Student: The target is a lipocalin-like protein from Sphingobacteriaceae: MKKTSKLLLLSTILFTISCSKSKDKLVLDEKLTGGRWKLSESLNDPGSGTAKWAPVSANPVYYVSFKDNGQMDGNMYPDYTNYTLKDSVTLSFIKKDKSIQNYRYKIDKGVLSMSPAGPIMCIEACGTRYVKIE

The starting minibinder is: QAGFLAFRAMPERERRRIRRRRRRILAQPPPEGVRLLRALSPRERRIILDLLRRQLEYYEENPVVNPELYRRIKRFLAAVQ

Predicted starting complex, target first:
Amino acid sequence: MKKTSKLLLLSTILFTISCSKSKDKLVLDEKLTGGRWKLSESLNDPGSGTAKWAPVSANPVYYVSFKDNGQMDGNMYPDYTNYTLKDSVTLSFIKKDKSIQNYRYKIDKGVLSMSPAGPIMCIEACGTRYVKIE
Amino acid sequence: QAGFLAFRAMPERERRRIRRRRRRILAQPPPEGVRLLRALSPRERRIILDLLRRQLEYYEENPVVNPELYRRIKRFLAAVQ
């Protein structure tokens, strides 16, 4: 009886894991490159002067990906093709026409946080957060 | 413009007042919002417009972050013209 119950439990667990794998599989590493950074939250001012991090709609999925060769892609920043690490806390995104937009960034516990760092700047607290997926 | 710098230099109490007025203006249909904007002092009018223009720049670069607010600001600024 116990052996049969354990086998049924294992079969059920395997089915649920399989269903999860068909969606967004989280990758909890600290690397900027490898995988895709899925937009999960944004920092918005609700109009009271107190900004809050809030979930972003999951439909459609928006992401940005950074490659080791300095290329970037994804539907989050479609006009940007390349990036550089300007310094330890700043990414520079580069358009086809060579114009640049900088972002302050931090990766912590598998979360990439970004905020604009010129020429476009926030006037209120603003930002985006991403979780890494395959 | 000087409006953005003036806003950043304000005491927090004054910044809260500017935020409330911006929120009220954006909450209205554009003709009503323009009327509320015009009732402000020239200085506050200039500050709020500068803040909205800079906010629009961010949302033009990041439109998926808050599409409703992006459309609202864009529509309002068009009505001010």
């Amino acid at each position: 009886m116990k052996k049969t119950s354990k086998l049924l439990l294992l079969s059920t667990i395997l089915f649920t894991i399989s269903c999860s794998k068909s969606k967004d599989k989280l990758v909890l590493d600290e690397k900027l490159t490898g995988g895709r950074w899925k937009l999960s939250e944004s920092l918005n001012d609700p109009g009271s002067g107190t900004a809050k991090w809030a979930p972003v709609s999951a439909n459609p999925v928006y992401y940005v990906s950074f490659k080791d060769n300095g290329q970037m892609d994804g539907n989050m920043y479609p006009d940007y093709t390349n990036y550089t690490l300007k310094d330890s806390v700043t990414l520079s995104f580069i358009k086809k026409d060579k114009s640049i937009q900088n972002y302050r960034y931090k990766i912590d516990k598998g979360v990439l946080s970004m905020s604009p760092a010129g020429p476009i700047m926030c006037i209120e607290a603003c930002g985006t957060r991403y979780v890494k997926i395959e | 413009q000087a409006g953005f710098l003036a806003f950043r230099a304000m005491p927090e109490r004054e910044r809260r007042r500017i935020r409330r007025r911006r929120r009220r203006i954006l909450a209205q249909p554009p003709p009503e919002g323009v009327r509320l904007l015009r009732a402000l002092s020239p200085r506050e009018r200039r500050i709020i417009l500068d803040l909205l223009r800079r906010q629009l720049e961010y949302y033009e670069e990041n439109p998926v972050v808050n599409p409703e607010l992006y459309r609202r600001i864009k529509r309002f600024l068009a009505a001010v013209q």

Tutor: All structures and shifts in binding here are computed predictions, with no measurement to confirm them.

Student: What do the binder mutations R23Y and R54V do?

Tutor: Predicted binding is much stronger, and this variant becomes the parent. Y23 still lies against target G47, without arginine's hydrogen bond to its backbone, and V54 keeps the contact with target I123. Valine may suit that nonpolar neighbor better, but the contacts don't explain so large a gain or show which mutation supplies it.

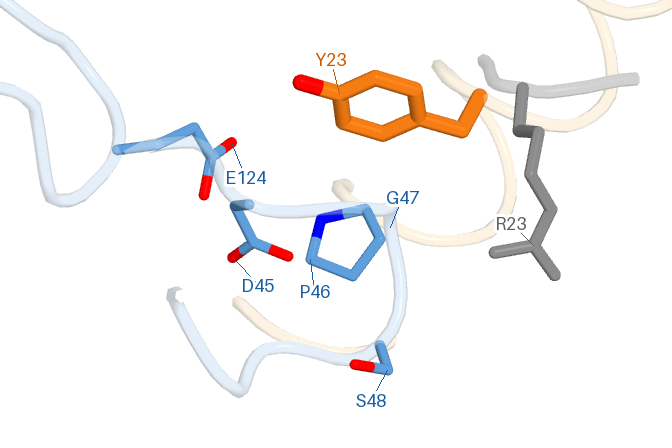
R23Y near target D45 to S48, with the old side chain gray, the new one orange and target residues blue. Dashes in these pictures mark polar contacts in a single prediction; the description keeps to bonds found in a majority of the models.

Student: What about Y58F?

Tutor: Predicted binding is far weaker, so Y58 stays. From helix 4, it rests against target P116, I120, C122 and C126. Phenylalanine lacks only the hydroxyl, which suggests that group matters, but the variant cannot be placed reliably enough to say why.

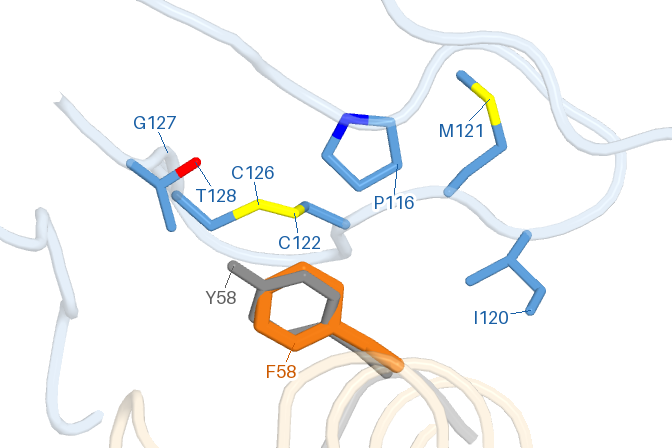
Y58F near target P116, I120, C122 and C126.

Student: And V64G, in the loop after helix 4?

Tutor: It gives stronger predicted binding and is carried forward. Valine leans on target Y62 and M76, whereas glycine only grazes the surface. Binder N62 regains hydrogen bonds to target Y77 and Y103, lost in the first variant, and binder P63 meets target Y62. Glycine may let the loop settle better.

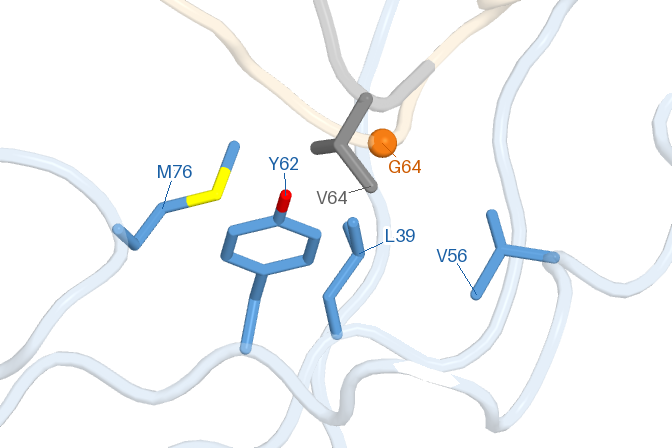
V64G near target L39, V56, Y62 and M76.

Student: How do F7Y and E61A fare together?

Tutor: Predicted binding is stronger, making this the new parent. In helix 1, Y7 sits closer against target I123 and hydrogen-bonds to E124, which phenylalanine's ring cannot do. A61 gives up a hydrogen bond to target Y80 and a salt bridge to K95, while binder R19 gains bonds to target D45 and G47. Either mutation could be responsible.

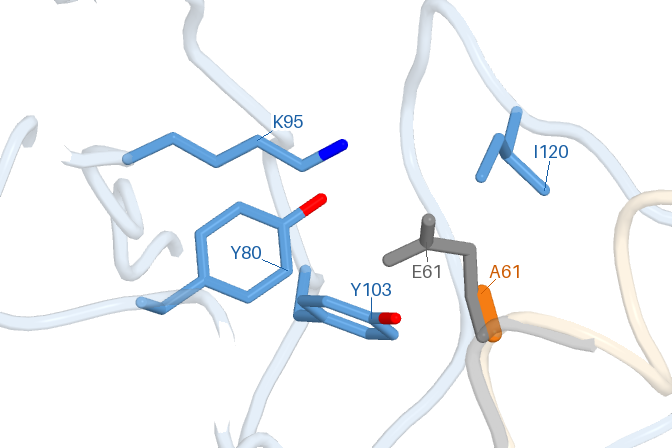
E61A near target Y80, K95, Y103 and I120.

Student: What happens with A61D and N62H?

Tutor: The pair weakens predicted binding and is dropped. D61 hydrogen-bonds to target Y80 but brings its negative charge near D79. H62 keeps the hydrogen bond to target Y103 and loses the one to Y77. Both the repulsion and the missing bond are plausible costs.

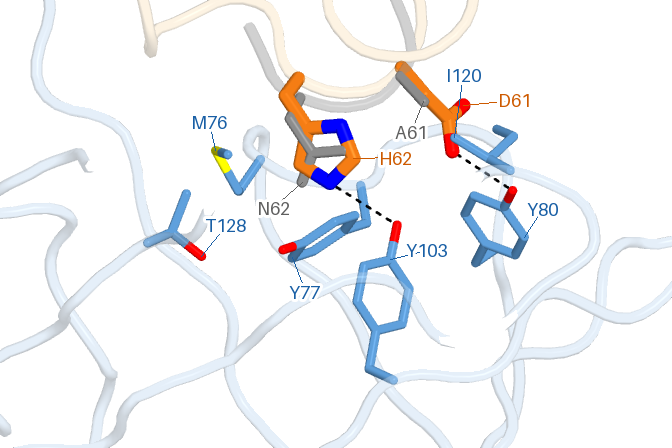
A61D and N62H near target M76, Y77, Y80 and Y103.

Student: And E57A, in helix 4?

Tutor: Predicted binding is essentially unchanged, so the parent stays. Glutamate lies against target I120, which alanine hardly reaches, suggesting that this contact contributes little.

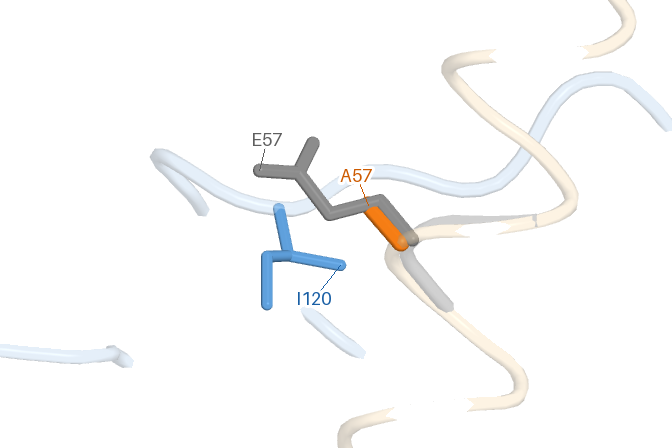
E57A near target I120.

Student: What comes of R19I with A61I?

Tutor: Weaker predicted binding, so neither is kept. From helix 2, R19 forms a salt bridge with target D45 and hydrogen bonds to the backbone of G47 and G49. Isoleucine's side chain can make none of these. I61 adds packing against target Q101 and I120, so the lost polar contacts are a plausible cause, though not an isolated one.

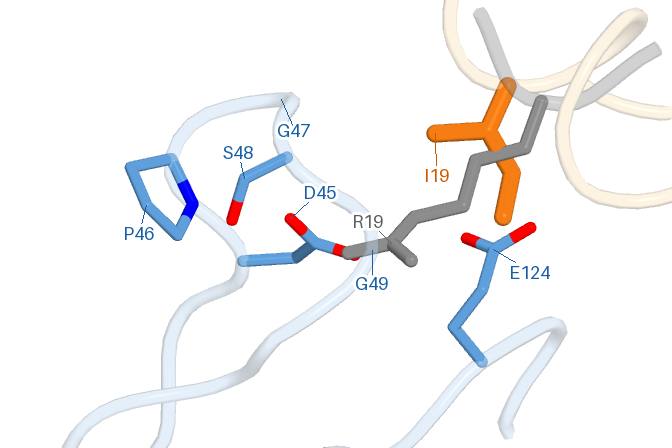
R19I near target D45 to G49 and E124.

Student: How about Y58H with G64V?

Tutor: Predicted binding is much weaker, and the parent stands. The smaller, more polar H58 still touches target P116 and I120 but loses C122 and C126. V64 returns to target Y62 and M76, undoing an earlier favorable mutation. Both probably contribute.

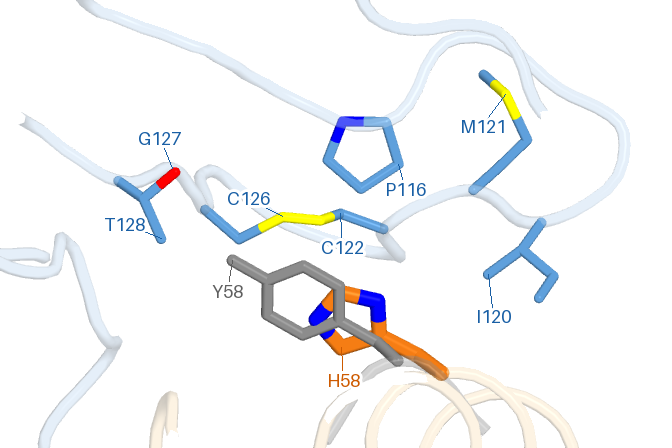
Y58H near target P116, I120, C122 and C126.

Student: What do R19H and Y23F do?

Tutor: They leave predicted binding about level and are not adopted. H19 replaces the salt bridge to target D45 with a hydrogen bond and loses the backbone bonds. In this parent, Y23 also hydrogen-bonds to target D45; F23 cannot, but still covers D45 and G47. A ring plus one polar partner for that aspartate may be enough.

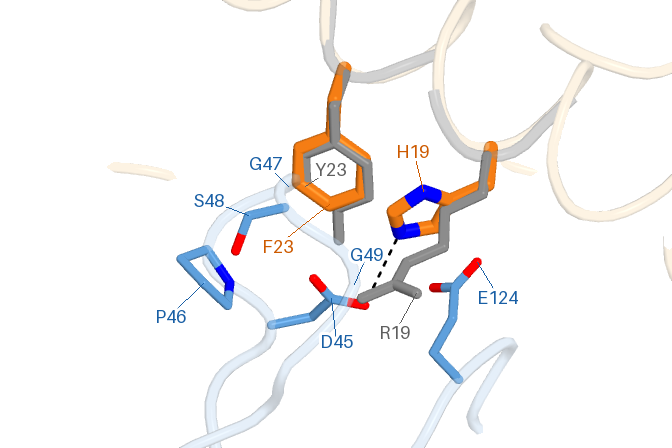
R19H and Y23F near target D45 to G49 and E124.

Student: And F4V with N62I?

Tutor: This variant has weaker predicted binding and is set aside. In helix 1, the smaller V4 keeps target I123 but loses M121. I62 still touches target M76 and Y77, but cannot hydrogen-bond to Y77 or Y103 as asparagine does. Either loss could matter.

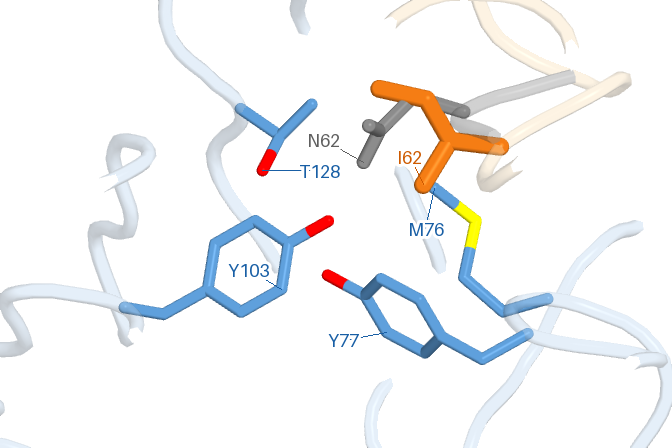
N62I near target M76, Y77, Y103 and T128.

Student: What about R22Y and L51F?

Tutor: Predicted binding holds about steady, and the parent is retained. Y22, in helix 2, trades a salt bridge with target E124 for contact with I123, which F51 touches just as leucine does. Binder R15 picks up a salt bridge to target E124, perhaps compensating.

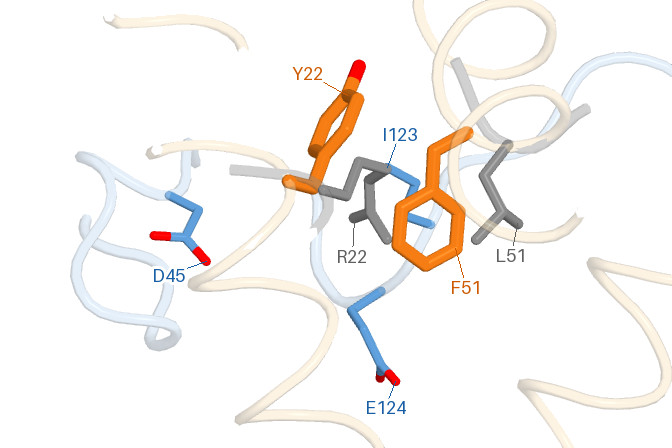
R22Y and L51F near target D45, I123 and E124.

Student: How does Y23R with A61F turn out?

Tutor: Predicted binding is far weaker, so both are discarded. R23 touches target S48 instead of D45 and G47, and binder R19 loses its salt bridge to target D45. F61 sets a bulky ring against target Y80 and I120. The cost may lie in the looser hold on the target loop, the added bulk, or both.

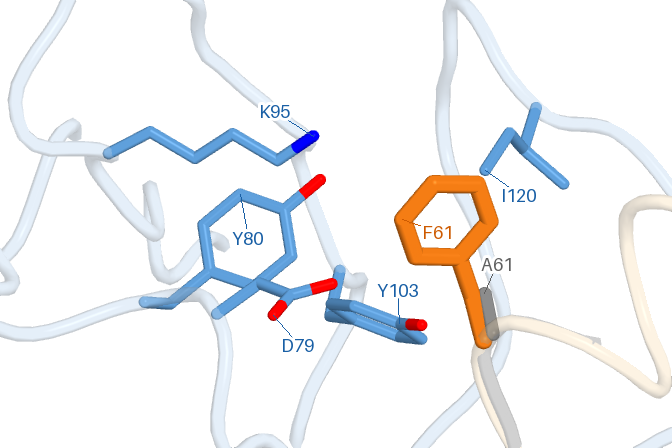
A61F near target D79, Y80, K95, Y103 and I120.

Student: And V54M with G64K?

Tutor: Much weaker predicted binding leaves the parent in place. M54 reaches target M121 as well as I123, while binder F4 loses its contact with that isoleucine. K64 lays a long, charged side chain against target Y62. Each larger residue may disturb its neighbors' fit.

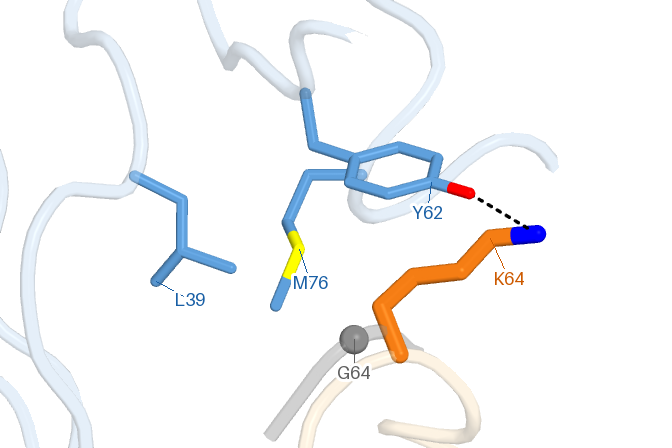
G64K near target L39, Y62 and M76.

Student: What does G64I do alone?

Tutor: It makes predicted binding weaker, so glycine stays. Like valine, isoleucine rests on target Y62 and M76, yet both fare worse than a residue that scarcely touches them. This suggests the loop benefits more from glycine's small size or backbone freedom than from added contact.

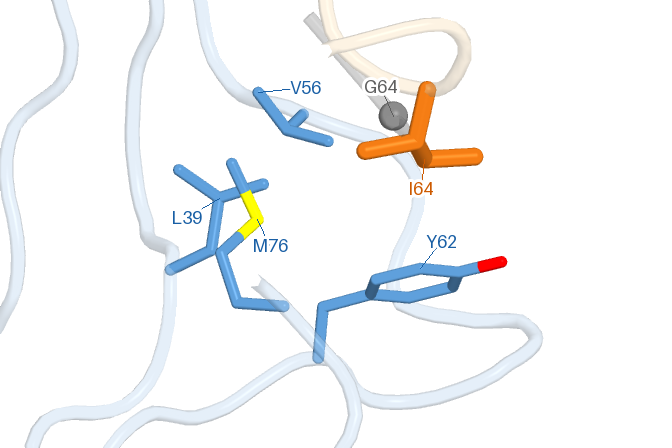
G64I near target L39, V56, Y62 and M76.

Student: What happens with Y23N and V54Y?

Tutor: Predicted binding is weaker, and neither is carried forward. The short N23 only brushes target P46 to S48, and both it and binder R19 lose their bonds to target D45. Y54 contacts target I123 as valine does, gaining no new partner for its size. Losing the ring at position 23 may be the cost, though Y54 could share it.

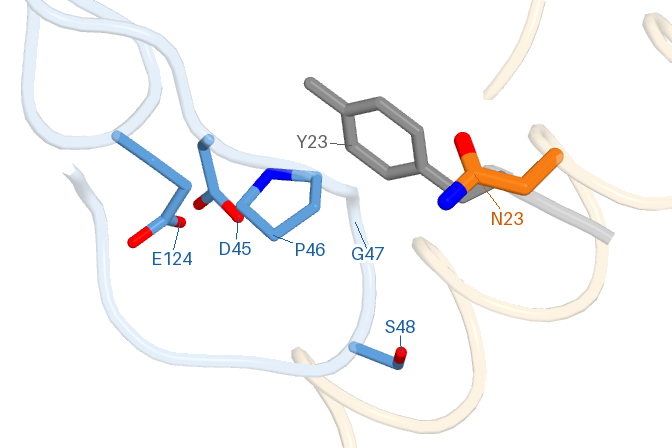
Y23N near target D45 to S48 and E124.

Student: How about R22K with L51S?

Tutor: The parent stays, since predicted binding is weaker. K22 keeps the positive charge but loses the salt bridge to target E124, possibly through shorter reach. S51 still touches target I123, but a small polar side chain is probably a poorer partner for it than leucine.

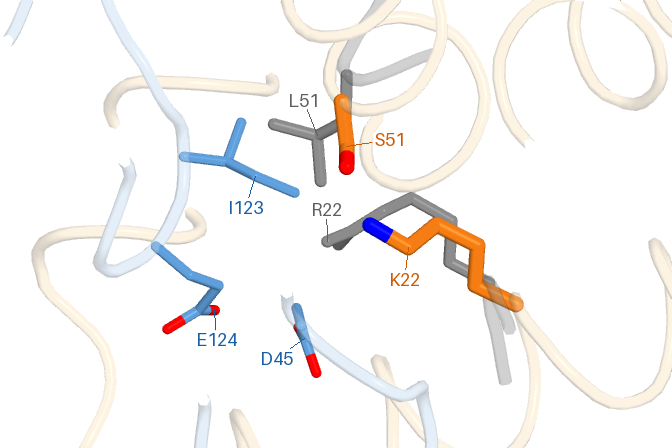
R22K and L51S near target D45, I123 and E124.

Student: And E57I?

Tutor: There is no appreciable change in predicted binding, so E57 remains. Isoleucine lies against target I120 as glutamate does. With alanine also tolerated, neither charge nor size seems to matter much here.

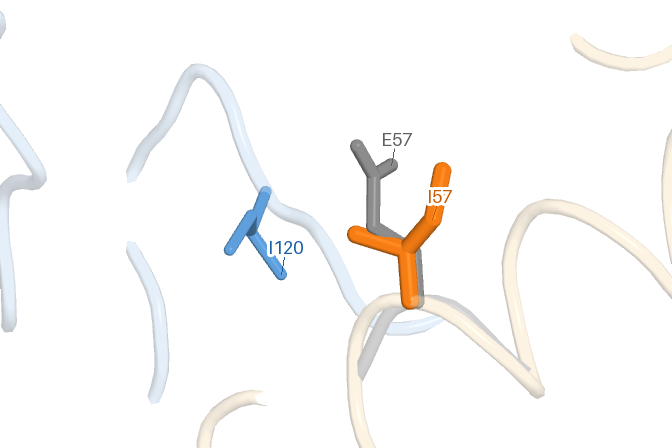
E57I near target I120.

Student: Which design comes out best overall?

Tutor: The one carrying F7Y, R23Y, R54V, E61A and V64G. Its predicted binding is much stronger than the starting design's, and its interface is modelled with confidence: QAGFLAYRAMPERERRRIRRRRYRILAQPPPEGVRLLRALSPRERRIILDLLRVQLEYYEANPGVNPELYRRIKRFLAAVQ

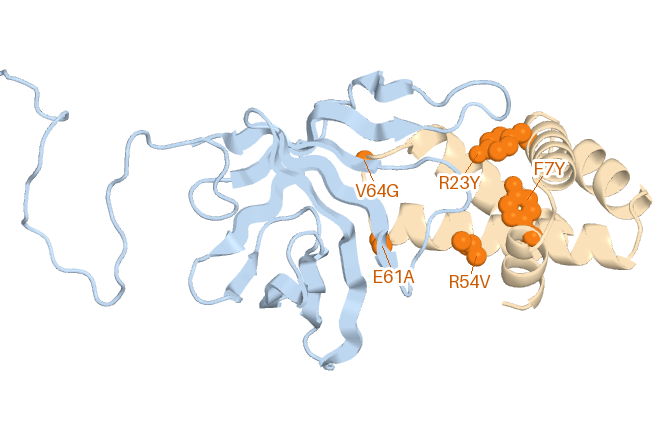
The final complex, with the target pale blue, the binder pale orange and side chains that differ from the start as orange spheres.

Student: What does this target want from a binder?

Tutor: The predictions favor nonpolar cover for target I123, supplied by binder F4, Y7, L51 and V54, with Q55 alongside. Beside it, target E124 takes polar partners, binder Y7 and R22. Tyrosine at binder position 58, against target P116, I120, C122 and C126, is the clearest preference, since even phenylalanine is strongly disfavored.

For the target loop from D45 to G49, they favor an aromatic ring at binder position 23 and a hydrogen-bond donor such as arginine or histidine at 19. In the binder's own loop, they favor glycine at 64 and asparagine at 62, which bonds to target Y77 and Y103. Binder position 57 is tolerant.

The predictions argue against replacing binder Y58 or G64. Less certainly, because those mutations come in pairs, they also argue against bulk or aspartate at 61, large residues at 54, serine at 51 and isoleucine at 19 or 62.